# Minibinder mutations against integration host factor

The target is integration host factor from Actinomycetota.

Target sequence: MSTPSLTELRDDIARLCDDVSSGRVAIQAVFDAVDDESAPLCNNYVYVVKLIERLPNVGKVKARRILSDMSLTERSHLSDLTPEQRSLIIEQVTRS

Starting binder sequence: SKENKKIIKSLLSFLKEMLEKLIKNDDEDVFIEFEFILDQLAKYVGKRFKKYYKKIKKALKKDDFKKALVEFIKLVKAIMKELQ

Structure prediction before any mutation:
């Protein structure tokens, strides 16, 4: 329980991405928890691109374009984002 | 301790296997697993090797697996010297 297996970590990441894409968890809440030690361990390992690419009105191409415009990559983690980058990403993925 | 040394050697072996997979491009999911196991190693060995962890992770983010391997080998040598 305190230390997940590799399979559990992968499943937790998949579940997080599903929760965000479905709206059960707001992406703002995930981004705001970036420095919160009580946040789920998988949040430290998920790629930002995987969090946003399944959101309505985003998709795989726009997700990668958003990140590349900020000199980020498909392997960027939440901790790689500056506060300014977090705000800009949230703005772009939440507008209609 | 003797138990910690055994765990450290096991983690290093596992990391080596994962890095070999990344070099062959056999499994895209191995990146996350490698980072996770590297962080577990850091808990046992401590933060004094932080520069190696950072260089390895940075190289992997750029798909520079050759540099990641070079830095991993340096890390192994440094850890094994300390375990003597």
């Amino acid at each position: 329980m305190s230390t997940p297996s590799l399979t559990e970590l992968r499943d937790d990441i998949a579940r997080l991405c599903d929760d965000v894409s479905s709206g059960r968890v707001a992406i703002q809440a995930v981004f705001d928890a970036v420095d919160d030690e009580s946040a789920p361990l998988c949040n430290n390992y998920v790629y930002v691109v995987k969090l946003i690419e399944r959101l309505p009105n985003v998709g795989k191409v726009k997700a990668r374009r958003i990140l590349s415009d900020m000199s980020l990559t498909e392997r960027s983690h939440l901790s790689d984002l500056t506060p300014e980058q977090r705000s800009l990403i949230i703005e772009q993925v939440t507008r209609s | 301790s003797k138990e910690n040394k055994k765990i450290i050697k096991s983690l290093l072996s596992f990391l080596k296997e994962m890095l070999e997979k990344l070099i062959k491009n056999d499994d895209e999911d191995v990146f996350i697993e490698f980072e996770f196991i590297l962080d577990q190693l850091a808990k046992y060995v401590g933060k004094r090797f932080k520069k190696y962890y950072k260089k390895i992770k940075k190289a992997l983010k750029k798909d520079d697996f050759k540099k990641a391997l070079v830095e991993f080998i340096k890390l192994v040598k440094a850890i094994m010297k300390e375990l003597q």

All structures and binding outcomes here are computed predictions rather than measurements.

## Step 1: Glu35 to Ala, Phe36 to Asp

The starting binder is the first template, the best design so far. In its second helix, Glu35 hydrogen-bonds to target His77, and Phe36 rests against target Thr3, Pro4, Leu6, Leu9 and Tyr45. The predicted effect of the two mutations on binding is a large reduction.

The mutant cannot be placed reliably on the target. Alanine cannot make the hydrogen bond, and aspartate brings a charge to a mostly nonpolar patch, so either could be responsible.

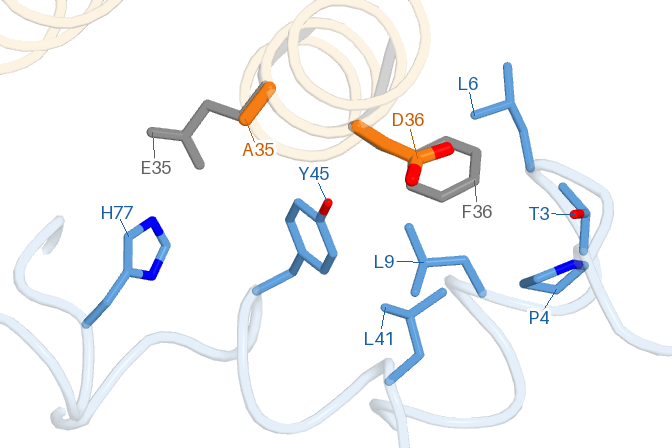
Phe36 to Asp and Glu35 to Ala, overlaid on the template's pose near target Leu6, Leu9, Tyr45 and His77, with old side chains gray, new ones orange and target residues blue. Throughout, dashed lines are the polar contacts of just the one model drawn; some don't hold up in repeat predictions, and the text doesn't count them.

## Step 2: Asp29 to Gln, Asp39 to Glu

Binder Asp29 only grazes target Arg10, while Asp39 lies against target Tyr45 and hydrogen-bonds to it. Grafting both mutations onto the template is predicted to loosen its grip.

No dependable binding position emerges. Glutamate keeps the charge at 39 but may be too long for the Tyr45 bond, and removing the charge at 29 could also matter.

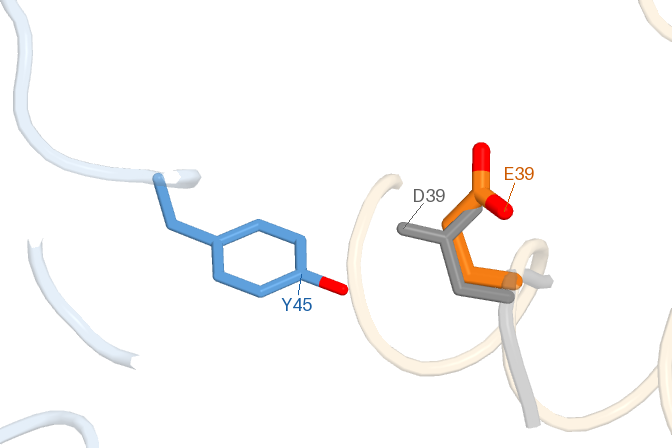
Asp39 to Glu beside target Tyr45.

## Step 3: Glu35 to Met, Ile37 to Phe

Binder Glu35 bonds to target His77, and Ile37 touches target Leu6. With these mutations present, the binder's hold is expected to loosen sharply.

The arrangement of the complex becomes uncertain. Methionine has roughly glutamate's reach but lacks its hydrogen-bonding oxygens, and the larger ring at 37 may crowd the interface.

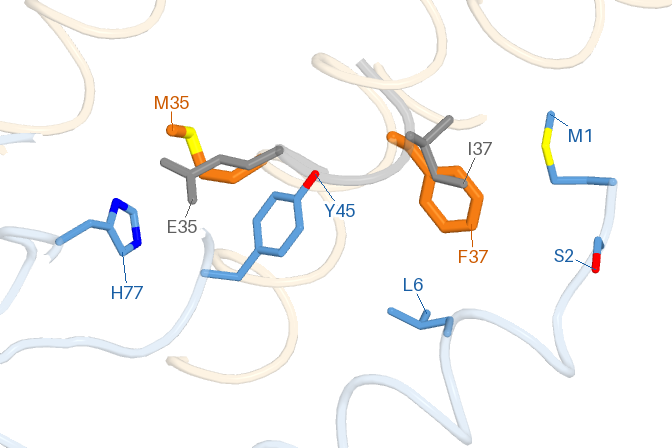
Glu35 to Met and Ile37 to Phe, with target Leu6, Tyr45 and His77.

## Step 4: Glu33 to Asn, Glu35 to Asn

Binder Glu33 contacts target Leu6 and forms a salt bridge with target Arg10, while Glu35 supplies the bond to target His77. The double mutant is predicted to bind far less avidly than the template.

Again the binder has no reliable placement. Asparagine is polar but shorter and uncharged, so polarity alone seems insufficient in at least one of these positions.

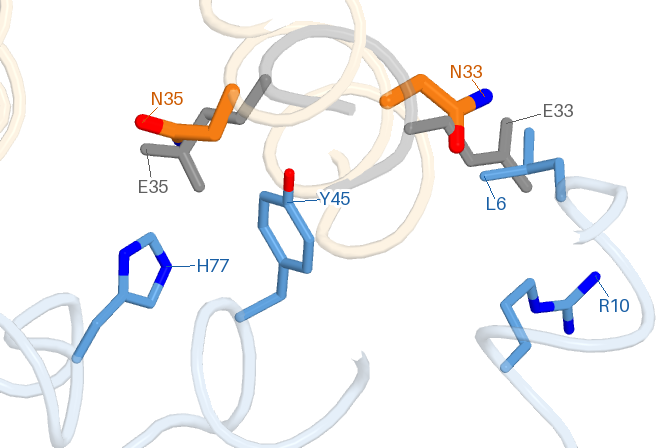
Glu33 to Asn and Glu35 to Asn, with target Leu6, Arg10, Tyr45 and His77.

## Step 5: Leu19 to Val, Phe31 to Trp

Leu19, in the binder's first helix, has no lasting contact with the target. Phe31, in the second, leans on target Arg75. The computed verdict on this pair is a gain, and the mutant becomes the template.

Trp31 keeps the Arg75 contact, Val19 stays clear of the target, and binder Ile37 loses touch with target Leu6. Tryptophan's broader ring plausibly suits arginine's flat, charged end, though Val19 could contribute through the binder's own packing.

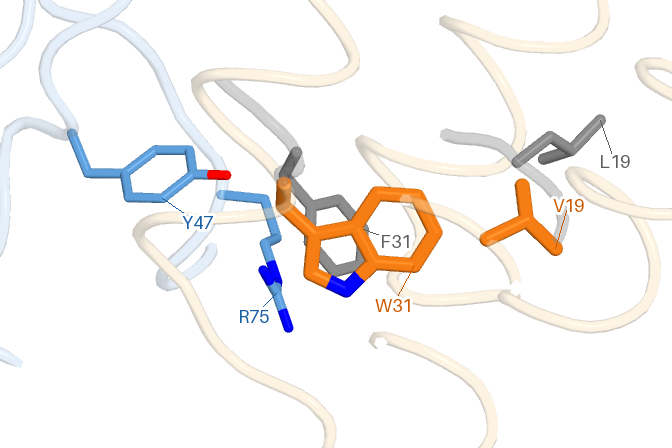
Phe31 to Trp and Leu19 to Val, with target Tyr47 and Arg75.

## Step 6: Leu11 to Trp, Leu15 to Asn

Both leucines sit in the binder's first helix, and neither touches the target consistently. The model suggests that mutating them greatly loosens binding.

The mutant finds no well-defined position, and target contacts do not explain why. If these leucines pack between the binder's helices, a bulky ring or a polar amide could disturb the fold.

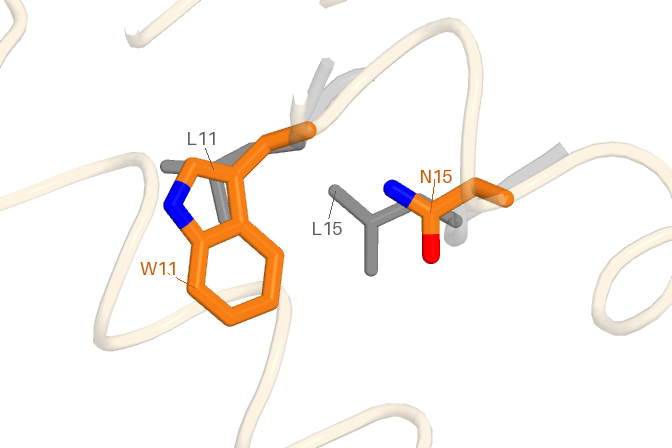
Leu11 to Trp and Leu15 to Asn, overlaid on the template's pose, with no target residue near enough to show.

## Step 7: Glu28 to His, Asp63 to Tyr

Binder Glu28 touches target Tyr47 and forms a salt bridge with target Lys50, but sits near the like charge of target Glu74. Asp63, in a binder loop, pairs with target Arg75. Judged against the template, the predicted effect is a reduction in binding.

His28 contacts target Tyr47, Lys50 and Glu74, and hydrogen-bonds to Glu74 and Arg75. Tyr63 lies against target Thr73 and Arg75 and bonds to the Glu74 backbone, while binder Lys61 also reaches Arg75. These additions apparently fail to repay the loss of both salt bridges.

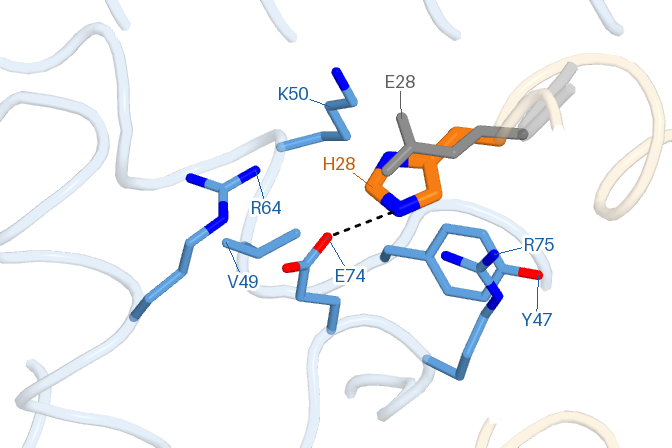
Glu28 to His among target Tyr47, Lys50, Glu74 and Arg75.

## Step 8: Glu35 to Ile, Asp39 to Glu

Binder Glu35 and Asp39 both touch target Tyr45, and they hydrogen-bond to target His77 and Tyr45, respectively. Adding these mutations to the template is predicted to weaken its grip greatly.

No trustworthy pose results. The drop exceeds that of step 2, which also had Glu39, hinting that a nonpolar residue at 35 adds to the harm, although the templates differ.

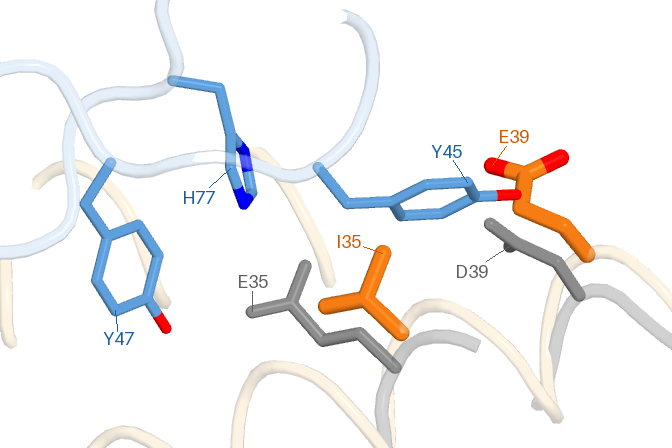
Glu35 to Ile and Asp39 to Glu, with target Tyr45, Tyr47 and His77.

## Step 9: Ile8 to Thr, Ile32 to Val

Binder Ile8 makes no regular target contact, whereas Ile32 nestles against target Ile13 and Tyr47. With both mutations in place, the binder's hold is expected to loosen.

Val32 keeps Tyr47 but no longer reaches Ile13, so the missing methyl group probably leaves a gap. Thr8 remains off the interface and might make its helix less stable.

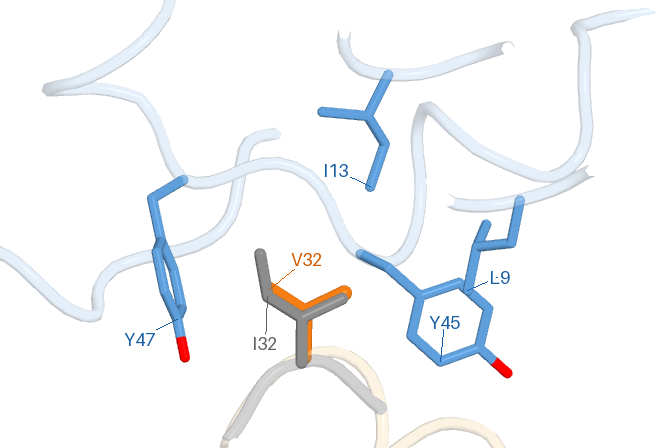
Ile32 to Val, with target Leu9, Ile13, Tyr45 and Tyr47.

## Step 10: Phe36 to Leu, Asp39 to Gln

Binder Phe36 covers target Thr3, Leu6, Leu9 and Tyr45, and Asp39 bonds to that same tyrosine. This mutant should, by prediction, bind much less avidly than the template.

Its position on the target is unresolved. Leucine is nonpolar but may not fill the space a ring does, and glutamine changes both length and charge at 39.

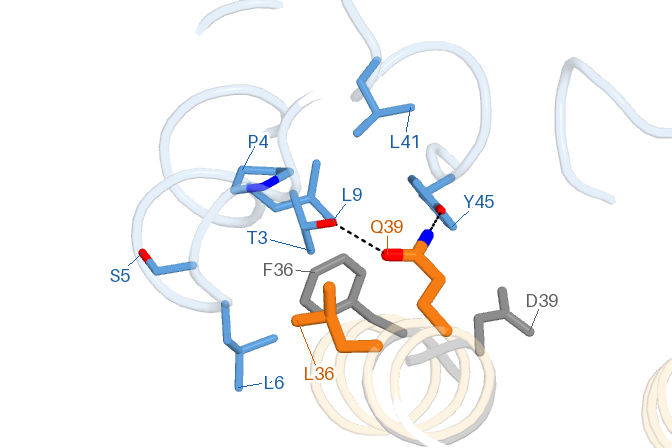
Phe36 to Leu and Asp39 to Gln, with target Thr3, Leu6, Leu9 and Tyr45.

## Step 11: Asp26 to Tyr, Glu33 to Gln

Asp26, in a binder loop, forms a salt bridge with target Arg75. Binder Glu33 forms one with target Arg10 and also touches target Leu6. The predicted verdict is a loss.

Tyr26 lies against Arg75 and hydrogen-bonds to it, while Gln33 retains only Leu6. Binder Glu28 is no longer close to target Glu74. Giving up the charge pairs is a possible cause, but their separate costs are unknown.

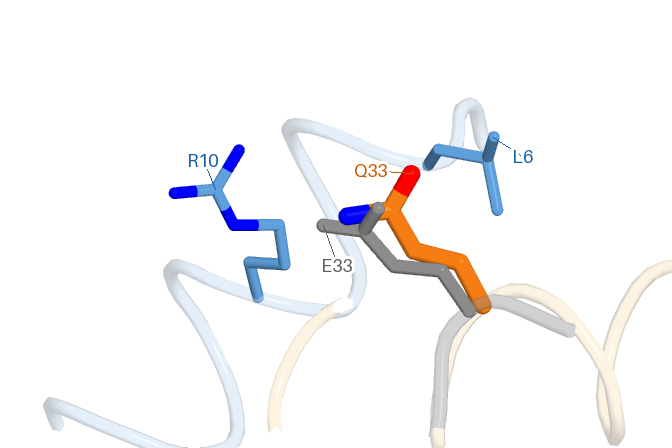
Glu33 to Gln beside target Leu6 and Arg10.

## Step 12: Glu33 to Gly, Asp63 to Asn

Binder Glu33 rests on target Leu6 and Arg10, pairing with the arginine's charge, and Asp63 pairs with target Arg75. The modeled complex suggests that these mutations tighten binding, and both enter the template.

Gly33 and Asn63 only brush the target, and both salt bridges are gone. Elsewhere in the binder, the Asp29 backbone now hydrogen-bonds to target Arg10, and Glu28 settles against target Lys50. Glu35 gains a hydrogen bond to target Tyr47 while leaving Tyr45.

Removing the side chain at 33 may let the helix seat differently, which asparagine and glutamine might not allow. Neither bridge is essential, so the losses in steps 4, 7 and 11 may owe more to positions 35, 28 and 26.

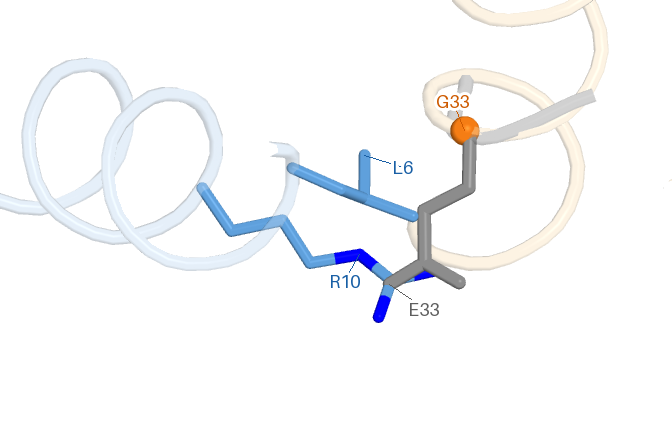
Glu33 to Gly beside target Leu6 and Arg10.

## Step 13: Phe36 to Tyr, Leu60 to Val

Binder Phe36 sits against target Thr3, Leu6, Leu9 and Tyr45. Leu60, in the binder's third helix, scarcely meets target Arg75. The predicted effect on binding is an improvement, and this mutant becomes the template.

Tyr36 keeps Leu6, Leu9 and Tyr45, gives up Thr3, and hydrogen-bonds to the backbone of target Pro4. Val60 now rests on Arg75. Unlike aspartate or leucine, tyrosine preserves the ring, and its hydroxyl finds a partner. Either mutation could account for the gain.

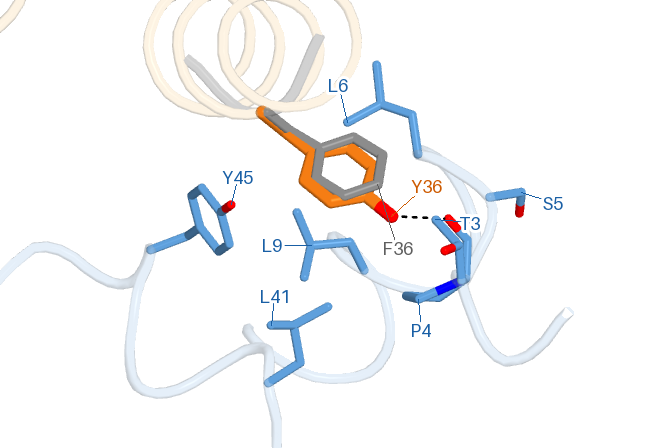
Phe36 to Tyr among target Pro4, Leu6, Leu9 and Tyr45.

## Step 14: Leu15 to Asn, Asp27 to His

Neither binder Leu15 nor the loop residue Asp27 has a persistent target contact. Grafting these mutations onto the template loosens its predicted grip.

Asn15 stays off the interface, His27 grazes target Arg75, and binder Asn63 now lies against that arginine. The contacts offer no explanation. As in step 6, a polar residue at 15 may weaken the binder's fold.

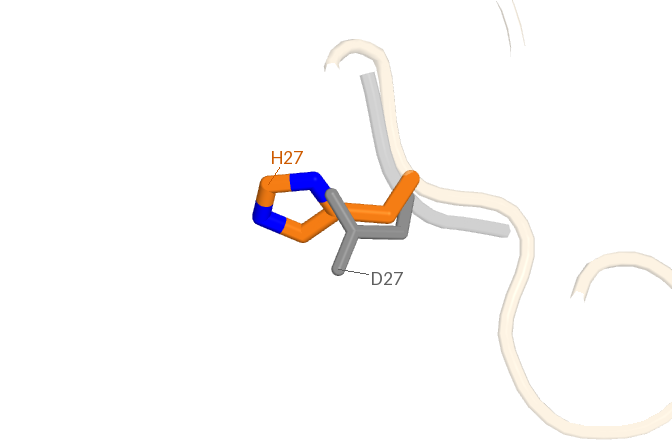
Asp27 to His, with no target residue near enough to show.

## Step 15: Trp31 to Ala, Tyr44 to Arg

Binder Trp31 contacts target Tyr47 and Arg75, while Tyr44 has no steady partner on the target. Once both are mutated, the binder's hold is expected to slacken.

Ala31 hardly reaches either residue, and Arg44 makes no lasting contact. Binder Glu35 loses its bond to target Tyr47, and Val60 leaves Arg75. Binder Asp29 gains contact with target Arg10 and Asn63 bonds to Arg75, but these apparently cannot replace the ring.

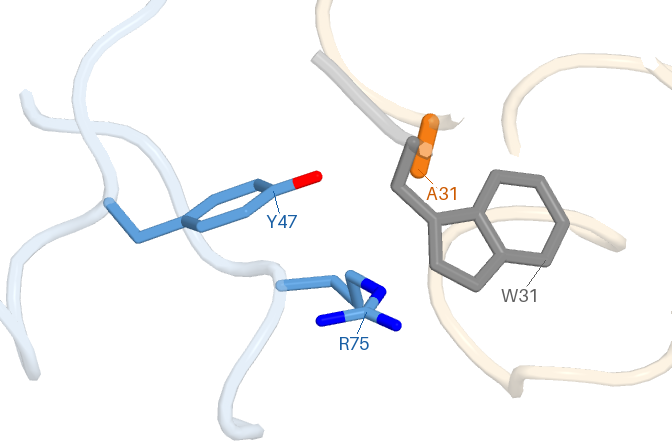
Trp31 to Ala, with target Tyr47 and Arg75.

## Step 16: Leu11 to Trp, Asp27 to His

Binder Leu11 and Asp27 both lack stable contact with the target. The double mutant is predicted to bind far less avidly than the template.

Neither new residue engages the target, and binder Tyr36 picks up target Thr3, which does not explain the loss. Step 14 shares this template and His27 but falls less, suggesting that Trp11 is more disruptive than Asn15, perhaps by crowding the binder's core.

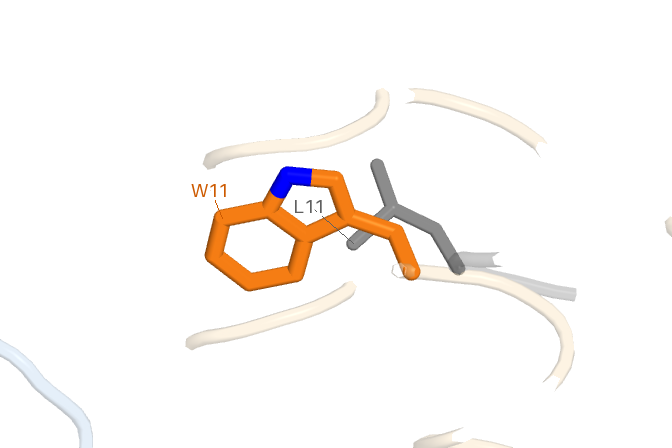
Leu11 to Trp, with no target residue near enough to show.

## Step 17: Ile23 to Val, Trp31 to Ala

Ile23, in the binder's first helix, keeps no contact with the target, while Trp31 lies against target Tyr47 and Arg75. The computed verdict is a loss.

Val23 stays off the interface, and Ala31 only skims the target. Binder Glu35 again loses Tyr47 and Val60 loses Arg75, although binder Lys61 and Asn63 now engage that arginine. Similar losses with two different partner mutations point to the missing tryptophan as the likely cause.

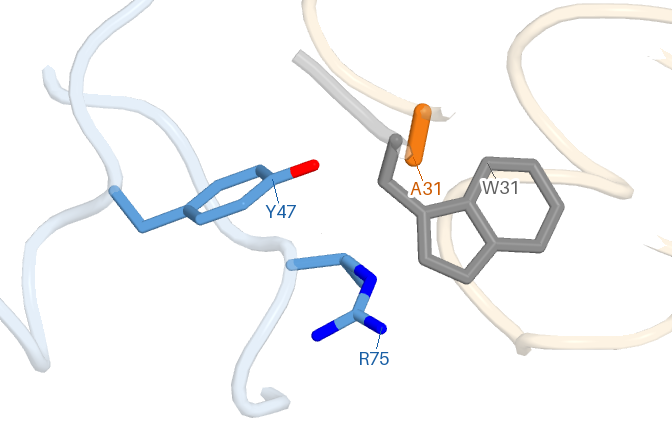
Trp31 to Ala beside target Tyr47 and Arg75.

## Step 18: Glu35 to His, Gln40 to Val

Binder Glu35 hydrogen-bonds to target Tyr47 and His77, and Gln40 lightly touches target Thr3. The model suggests that these mutations loosen binding greatly.

His35 lies against target Tyr45 and His77 but makes neither hydrogen bond, and Val40 remains marginal. Every replacement of Glu35 accompanies a large predicted loss, which implicates its carboxylate even though it is never mutated alone.

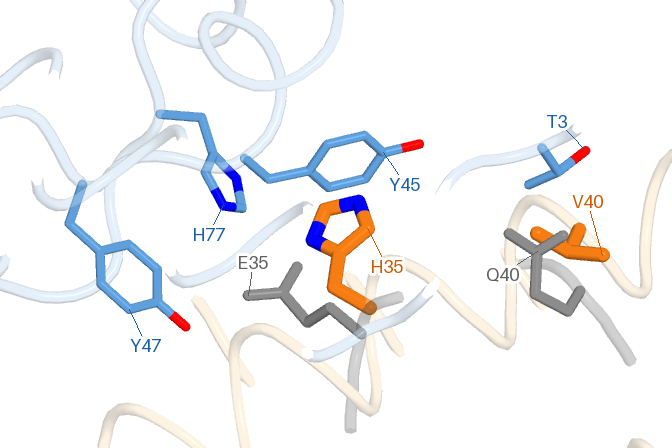
Glu35 to His and Gln40 to Val, with target Thr3, Tyr45, Tyr47 and His77.

## The final design

The best design is the template from step 13. It carries Leu19 to Val, Phe31 to Trp, Glu33 to Gly, Phe36 to Tyr, Leu60 to Val and Asp63 to Asn. It is predicted to bind far better than the starting binder, with a confidently modeled interface.

Final binder sequence: SKENKKIIKSLLSFLKEMVEKLIKNDDEDVWIGFEYILDQLAKYVGKRFKKYYKKIKKAVKKNDFKKALVEFIKLVKAIMKELQ

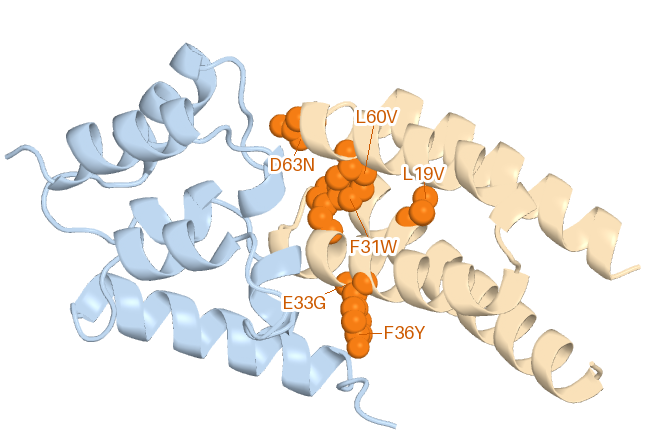
The final complex, with the target pale blue, the binder pale orange and side chains that differ from the start as orange spheres.

## What this target wants from a binder

The predictions favor an interface carried by the binder's second helix, though mutations always come in pairs and individual roles are inferred. Position 36 suits an aromatic ring against target Leu6, Leu9 and Tyr45, with tyrosine adding a bond to the target Pro4 backbone. Position 31 suits a large ring against target Tyr47 and Arg75, and position 32 an isoleucine that reaches target Ile13.

The favored polar residues are binder Glu35, bonding to target Tyr47 and His77, and binder Asp39, bonding to target Tyr45. Acidic residues at 26 and 28 pair with target Arg75 and Lys50, while the salt bridges from 33 and 63 are dispensable, with glycine and asparagine there in the best design. Binder Val60 rests on target Arg75. Binder Phe14 on target Leu6 and Lys61 paired with target Asp80 persist but are untested.

The predictions argue against replacing Glu35, lengthening Asp39, or shrinking the side chains at 31, 32 and 36. They also disfavor a bulky ring at 11 or a polar residue at 15, where leucines probably support the binder's fold.